# Fitting a minibinder to the loops of a methionine aminopeptidase

A surface built mostly from loops poses an awkward chemical problem: nonpolar side chains lie among charges and exposed backbone groups, and a binder must cover the former without stranding the latter. This site, on a methionine aminopeptidase from Chloroflexota, was such a surface. All structures and binding outcomes here were computed, so each is a prediction rather than a measurement.

Target sequence: MVTRKSRREIEQMRRAGRLVAEVLALVESELKPGVSTAHLDRVAEAHIRKGGGTPSFKGYPGINPRRPFPASLCISIDDEIVNGIPGERAIREGQVISVDAGAIVGGWHGDAAQTFFVGEPPPAVRDLIETTRAAMMAGIAAALPGNHIDDISAAVEDVAKSRGYGVIRQFVGHGIGTQMHEEPQVPNYRTGRRGRKLEPGLCLAIEPMFTLGSYEAHVLDDDWTVATVDGSLAAHFEHSIALTDNGPEILTTV

Starting binder, 65 residues: MDEYIKEILRLIKKMMGRGWLLSRMDFIFFLETLLRKNGGDPKKALKEAKEFAKEYEEIMEKKRR

Predicted structure:
């Protein structure tokens, strides 16, 4: 069942979204060669809890329910697309780092992600990162009342097609509210079906995942990290939004 | 063989229809992942899928309380 959130409920989601945006900014400021991904996770979790939230991802069941996600951030490096587990790996110059953060405030989720580069990115890598971000923004711009889910999906896909990037199909955007993953799905590619009509009060996570090569992906032995089969670099951007009478509003902003 | 795959797909669809993390994952990708983890053996993959479905049911019942 797809729920439409009231103005008051959207205000609550805005608080969770702001906290998530603060976390991503904090992680960006701490993102330096030599820093472990476990350290970044520890800093993020402390900020979430100090802000009156709890981490959305910690303890969340995945493909193996006996191995729930053990951390507050997903940190995915280079060819890792999503769901990388923070650990002892140290950040190095020249890496592509995708960070996904989720927080619960007052029972409401916020969910966002950004891709960073450590150092000066080569032109092809800069283009991947910027194009993936632009695709997310194109999807948000298409999230107008009266449009349909496939209008968002088409806008995202068209940006990738203009550059020939791989579009991850195995994971999709989603509804968000009192659960981190709610209906409807929001694919990053056209499905040939219009999908749900977009109405005020609908809250969505729009999250393109693009690769320099193939979209083929596999889950690593930790039962969480998803990486490209061909080893190509990947980028991931995400915002949580609410649809209002005046169009889409980004919730995951300061 | 075919009937093992059909039952795995039925369990995956049931799990994905519950608003879990898996509801944002392509269910063919989930099937391929389960098969690969079990050496391509659909009987072993089915056993694991049944165990996972049971665990997910318990998690969802706990969240409803």
């Amino acid at each position: 069942m797809v729920t439409r959130k009231s103005r008051r409920e959207i205000e609550q989601m805005r608080r969770a979204g702001r906290l998530v945006a603060e976390v991503l900014a904090l992680v960006e400021s701490e993102l330096k060669p030599g820093v472990s991904t476990a350290h970044l996770d520890r800093v993020a979790e402390a900020h979430i809890r100090k802000g009156g939230g709890t981490p959305s991802f910690k303890g969340y069941p995945g493909i193996n329910p006996r191995r729930p996600f053990p951390a507050s951030l997903c940190i995915s490096i280079d060819d890792e697309i999503v769901n990388g587990i923070p650990g002892e790996r140290a950040i190095r110059e020249g890496q592509v780092i995708s960070v996904d953060a989720g927080a619960i405030v007052g029972g409401w989720h916020g969910d966002a992600a950004q891709t960073f580069f450590v150092g000066e990115p080569p032109p092809a890598v800069r283009d991947l990162i910027e194009t993936t971000r632009a695709a997310m923004m194109a999807g948000i711009a298409a999230a107008l009342p009266g449009n349909h889910i496939d209008d968002i999906s088409a806008a995202v896909e068209d940006v990738a097609k203009s550059r020939g990037y791989g579009v991850i199909r195995q994971f999709v955007g989603h509804g968000i509210g009192t659960q981190m993953h709610e209906e409807p799905q929001v694919p990053n590619y056209r499905t040939g079906r219009r999908g749900r009509k977009l109405e005020p009060g609908l809250c969505l996570a729009i999250e393109p995942m693009f690769t320099l090569g193939s979209y083929e992906a596999h889950v690593l032995d930790d039962d969480w990290t998803v990486a490209t089969v061909d080893g190509s670099l990947a980028a991931h951007f995400e915002h949580s939004i609410a649809l209002t009478d005046n169009g889409p509003e980004i919730l995951t902003t300061v | 063989m075919d009937e093992y795959i059909k039952e795995i797909l039925r369990l995956i669809k049931k799990m994905m229809g519950r608003g879990w993390l898996l509801s944002r994952m392509d269910f063919i990708f989930f099937l391929e992942t389960l098969l690969r983890k079990n050496g391509g053996d659909p009987k072993k993959a089915l056993k694991e899928a049944k165990e996972f479905a049971k665990e997910y049911e318990e998690i969802m019942e706990k969240k409803r309380r």

In the starting model, the binder's first loop and second helix lay across the target's Gln170–His181 region and reached the strand bearing Val219. Its third helix faced the target's Pro61–Arg66 loop.

## Round 1: R24Q and F29Y

Binder Arg24 formed a salt bridge with target Glu207, packed against His174 and His181, and paired its backbone with Val172. Binder Phe29 rested on target Gln170, Phe171 and Ala217–Val219. The R24Q/F29Y variant was predicted to bind far less tightly than the start. It had no reliable placement on the target. Losing the charge or adding a hydroxyl to a largely nonpolar contact could each have been responsible.

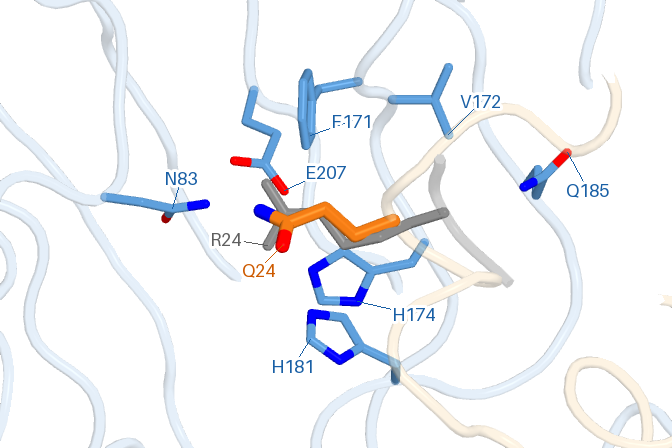
R24Q with target Val172, His174, His181 and Glu207; in close-ups the old side chain is gray, the new one orange and the target's residues blue. Here and below, any dashes link polar atoms that lie close in one sampled model; the discussion ignores those that don't recur across predictions.

## Round 2: L21T and Y56Q

Binder Leu21 touched target Tyr60–Gly62, His181 and Trp224, while binder Tyr56 lay against Pro61 and Pro65 and hydrogen-bonded to the Gly62 backbone. Set against the start, this variant came out far weaker in predicted binding. No convincing complex emerged, perhaps because both mutations removed nonpolar surface.

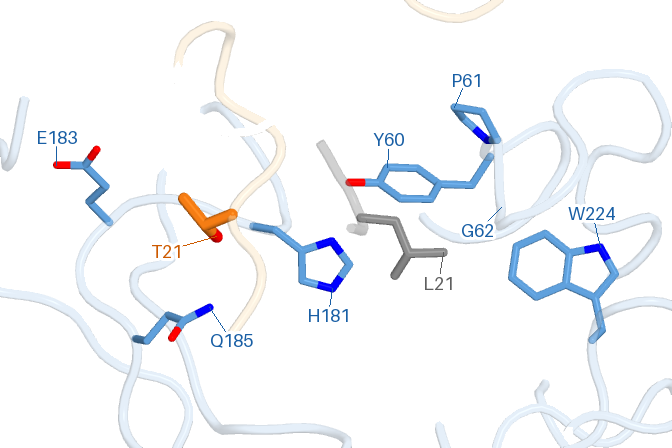
L21T, laid onto the earlier design's pose, near target Tyr60, Pro61, His181 and Trp224.

## Round 3: L21I, S23G, F29H and R36A

Besides changing binder Leu21 and Phe29, this round replaced Ser23, which made a backbone hydrogen bond to target Gln185, and Arg36, which grazed His218 and Val219. Predicted binding fell far short of the start's. The binder's position was uncertain, and although a polar histidine at 29 was a plausible liability, the mutations could not be separated.

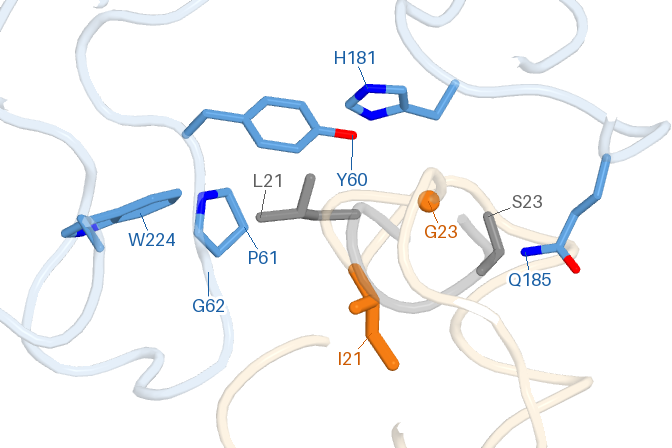
L21I and S23G near target Tyr60, His181, Gln185 and Trp224.

## Round 4: F52Y

Binder Phe52 sat against target Ile63, Asn64 and Pro65. The F52Y variant was predicted to bind more tightly than the start and became the best design so far. Tyrosine kept that packing and added a hydrogen bond to Asn64, although binder Leu21 lost touch with Trp224. The hydroxyl probably paid off because it found a polar partner without disturbing the ring's fit.

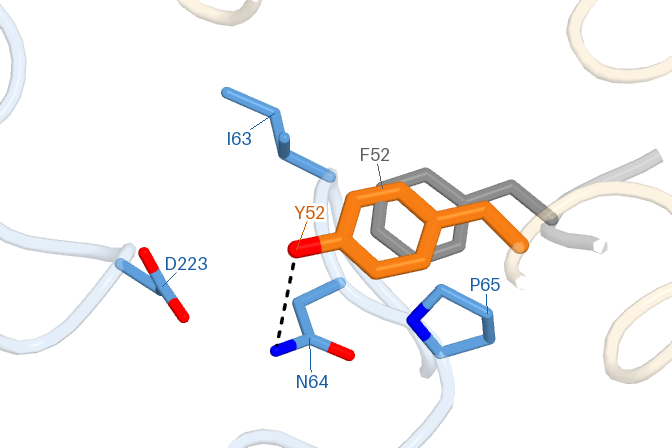
F52Y beside target Ile63, Asn64 and Pro65.

## Round 5: L21M, S23F, D26E and E55K

Binder Leu21 now packed against target Gly62, and Ser23 only brushed His181, Glu182 and Gln185. Binder Asp26 paired its backbone with Gln170, while Glu55 touched Pro65 and formed a salt bridge with Arg66. Compared with the F52Y design, modelled binding was much weaker. The variant found no dependable pose. A lysine facing Arg66 or a bulky ring at 23 might explain that, but neither was tested alone.

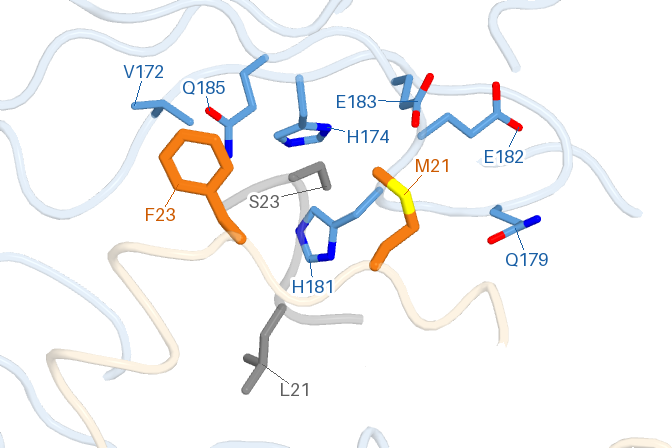
L21M and S23F, laid onto the earlier design's pose, near target His181, Glu182 and Gln185.

## Round 6: L21P, M25P, D26L and F29L

Binder Leu21 touched target Gly62, Met25 touched Ile63 and Phe171, Asp26 held Gln170, and Phe29 spanned Gln170, Phe171 and Ala217–Val219. This variant outperformed the best design so far in predicted binding, and all four mutations were carried forward.

The binder shifted on the target. Its Pro21 now met Val172, His174, His181 and Gln185, and Pro25 met Arg169 and Gln170. Leu26 and Leu29 both covered Gln170 and Phe171, with Leu29 also reaching His218 and Val219. Elsewhere, binder Met16 gained Gly62 and Ile63, and Gly19 bonded to Tyr60. Binder Arg24 gave up its contacts with Val172, His181 and Glu207, so that salt bridge was dispensable in this arrangement. Stiffening by the prolines and nonpolar cover from the leucines may both have helped, but the credit belonged to the set.

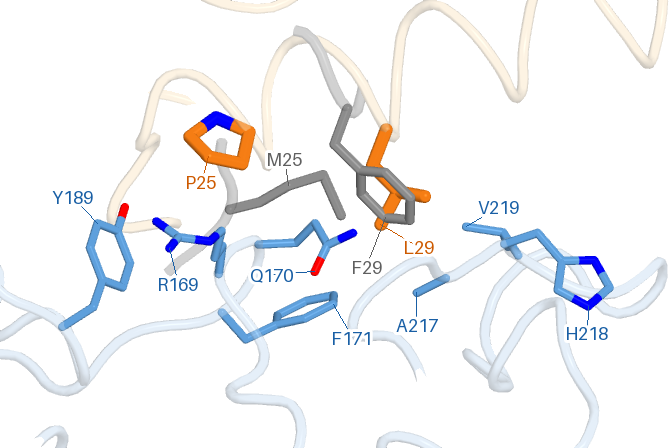
F29L and M25P near target Arg169, Gln170, Phe171, His218 and Val219.

## Round 7: G19V

Binder Gly19, at the end of the first helix, made backbone hydrogen bonds to target Tyr60 and His181. The G19V variant was expected to bind far less tightly than the best design so far. It could not be placed with any certainty. Glycine permits close approach and backbone angles that a branched valine resists, and this turn probably needed one or both.

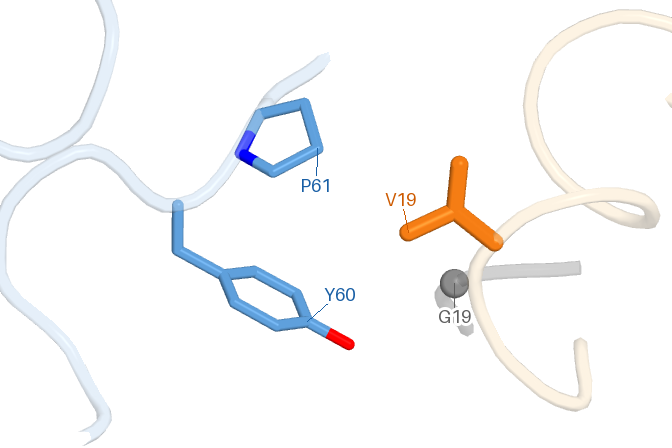
G19V, laid onto the earlier design's pose, beside target Tyr60 and Pro61.

## Round 8: P21E and F30L

Binder Pro21 nestled against target Val172, His174, His181 and Gln185, and binder Phe30 covered Ile63. Predicted binding was about level with the best design so far, which stayed in place. Glu21 made a backbone hydrogen bond to Gln185, and Leu30 only skimmed Ile63. Binder Arg18 gained Pro61, Trp20 traded Tyr60 for Gln185, and Gly19 lost its hydrogen bonds. The loop appeared to have exchanged one set of contacts for a comparable one.

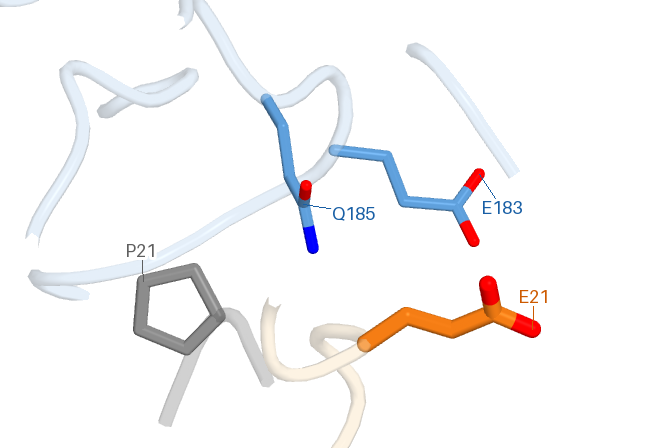
P21E, with the old binder laid onto the new pose, near target Glu183 and Gln185.

## Round 9: L22G and L29H

Binder Leu22 bonded through its backbone to target Gln185, and Leu29 lay on Gln170, Phe171, His218 and Val219. The variant's computed binding trailed the best design so far by a wide margin. No trustworthy pose remained. Glycine may have loosened the loop, and histidine again put polar atoms against Phe171 and Val219's largely nonpolar surroundings.

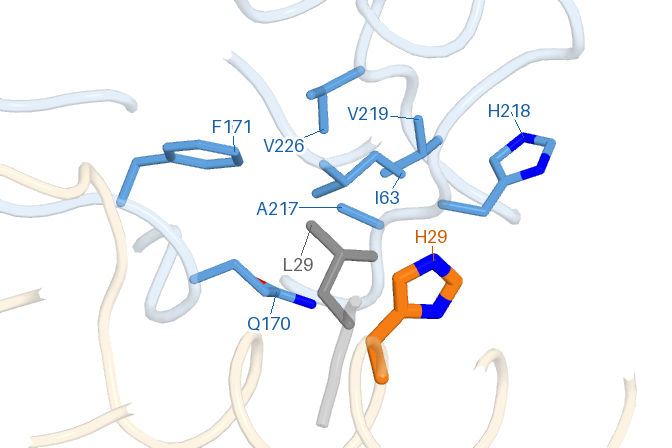
L29H near target Gln170, Phe171, His218 and Val219.

## Round 10: S23T and K50R

Binder Ser23 hydrogen-bonded to the backbone of target Gln170, whereas Lys50 had no lasting contact. The variant was predicted to bind about as tightly as the best design so far and was not kept. Thr23 preserved the bond and added packing against Val172, Arg50 stayed unengaged, and binder Tyr56 slipped off Pro61. Any benefit from the extra methyl group was apparently small or offset.

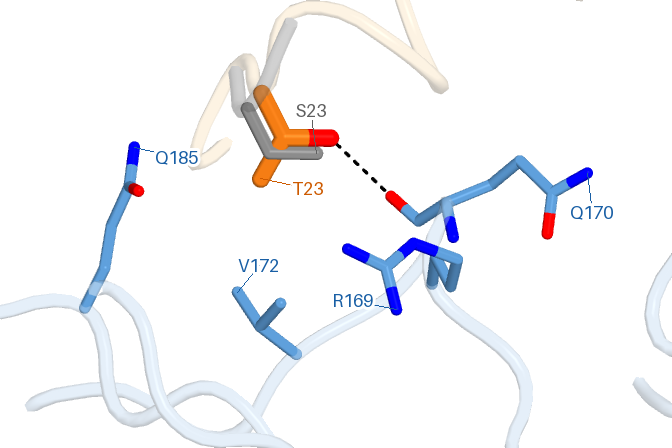
S23T near target Arg169, Gln170, Val172 and Gln185.

## Round 11: S23T and L34Y

Binder Ser23 still held the backbone of target Gln170, and binder Leu34 leaned on Ile63. Against the best design so far, this pair gave tighter predicted binding, and both mutations were kept. Thr23 again reached Val172, and Tyr34 hydrogen-bonded to the Ile63 backbone, while binder Trp20 lost His181 and Tyr52 lost Ile63. Since S23T had brought no net gain alongside K50R, the tyrosine was the likelier contributor, though it was never tried alone.

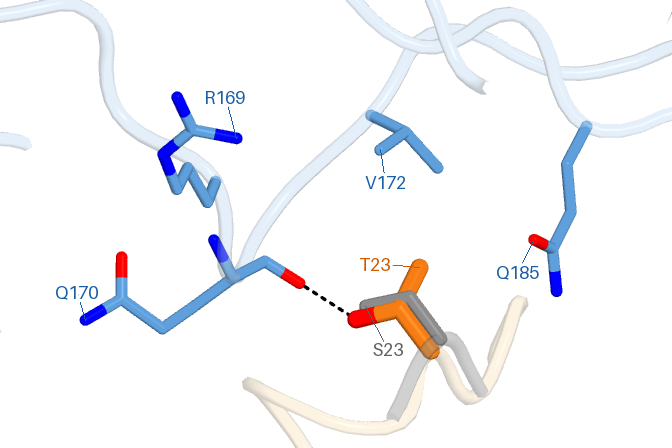
S23T with target Arg169, Gln170, Val172 and Gln185 around it.

## Round 12: G19V

In the updated design, binder Gly19 still bonded through its backbone to target Tyr60 and His181. With valine there, predicted binding lagged far behind the best design so far. The placement was again unreliable, suggesting that the new threonine and tyrosine had not eased the constraint on this turn.

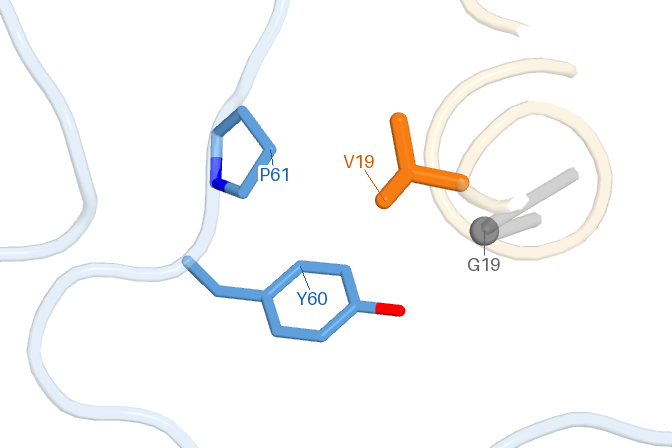
G19V beside target Tyr60 and Pro61.

## Round 13: E51R and I59A

Binder Glu51 made only glancing contact with target Arg66, as did binder Ile59 with Pro65. The variant was predicted to bind far less tightly than the best design so far. Neither new residue held a stable contact. Repulsion from Arg66 or lost packing was conceivable, but such marginal contacts did not explain so large a drop.

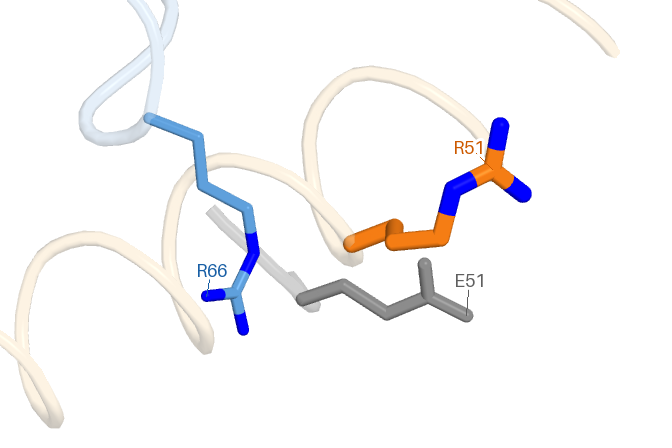
E51R near target Arg66.

## Round 14: E51K

This time binder Glu51, at the fringe of target Arg66, was changed alone. Modelled binding was much the same as for the best design so far, and the mutation was not adopted. Lys51 made no persistent contact. Binder Ile59 gained Pro65, while Leu22 lost Gln185, Glu55 lost Pro65 and Tyr56 lost Pro61. Positive charge at 51 was therefore tolerated, which pointed to I59A or something particular to arginine in the previous round.

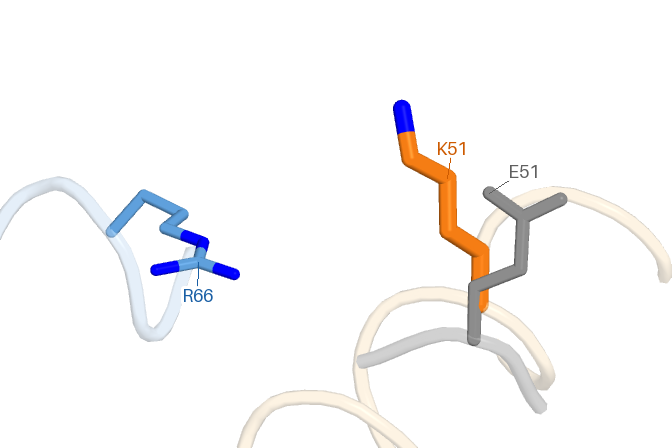
E51K near target Arg66.

## Round 15: K13V and G19V

Binder Lys13 had no regular partner on the target, while Gly19 held Tyr60 and His181. The variant greatly underperformed the best design so far in predicted binding. It lacked a credible pose, as G19V alone had, so the valine at 19 was probably sufficient cause.

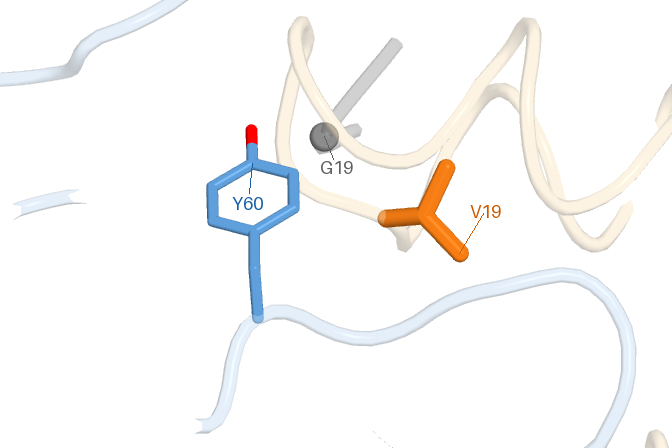
G19V, laid onto the earlier design's pose, next to target Tyr60.

## Round 16: L29A and K37I

Binder Leu29 covered target Gln170, Phe171, His218 and Val219, and binder Lys37 formed a salt bridge with Asp223. The variant was expected to bind much less tightly than the best design so far. No well-defined complex was obtained. Alanine would leave the nonpolar patch underfilled and isoleucine could not pair with aspartate, so either might have mattered.

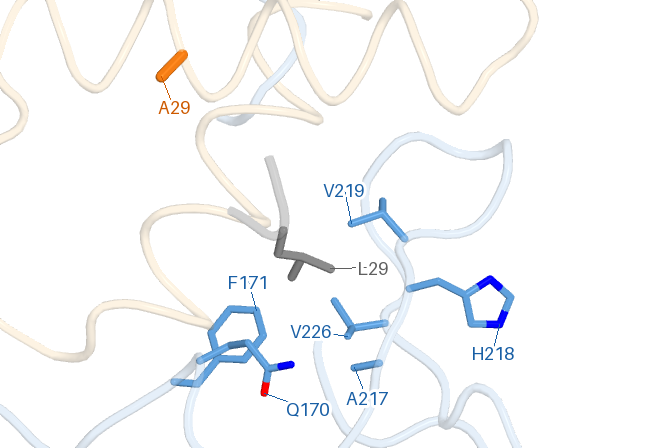
L29A, laid onto the earlier design's pose, near target Gln170, Phe171, His218 and Val219.

## The resulting design

The best design overall came from round 11 and carried L21P, S23T, M25P, D26L, F29L, L34Y and F52Y. It was predicted to bind far more tightly than the start, with a confidently modelled interface.

Final sequence: MDEYIKEILRLIKKMMGRGWPLTRPLFILFLETYLRKNGGDPKKALKEAKEYAKEYEEIMEKKRR

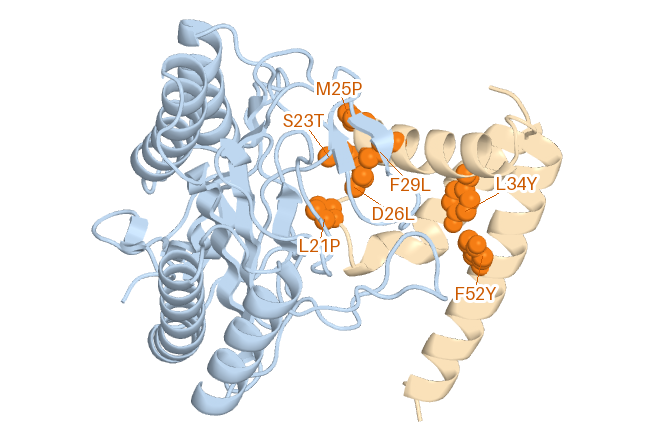
The whole final complex, with the target pale blue, the binder pale orange and side chains that differ from the start as orange spheres.

## What this target wants

The predictions favor nonpolar cover over the target's Gln170, Phe171 and Val219, supplied by binder Pro25, Leu26 and Leu29. Phenylalanine also served at 29, whereas every variant with tyrosine, histidine or alanine there fared badly, always alongside other mutations.

They favor glycine at binder position 19, where valine was consistently damaging. In the following loop, binder Trp20 packed against Tyr60, Phe171 and Trp224, Pro21 against Val172 and nearby histidines, and Thr23 bonded to the Gln170 backbone. Serine at 23 seemed comparable, and glutamate at 21 was tolerated together with F30L.

Along the target's Pro61–Pro65 loop, the models favor tyrosines that can reach hydrogen-bond partners: binder Tyr34 to the Ile63 backbone, Tyr56 to the Gly62 backbone and, on the clearest evidence, Tyr52 to Asn64. Binder Met16 and Phe30 added nonpolar cover on Ile63.

At the rim, binder Arg36, Lys37 and Glu55 complemented target Asp221, Asp223 and Arg66, though none was tested alone. The predictions favor keeping those charges and Ile59, and avoiding valine at 19 and a small or polar side chain at 29.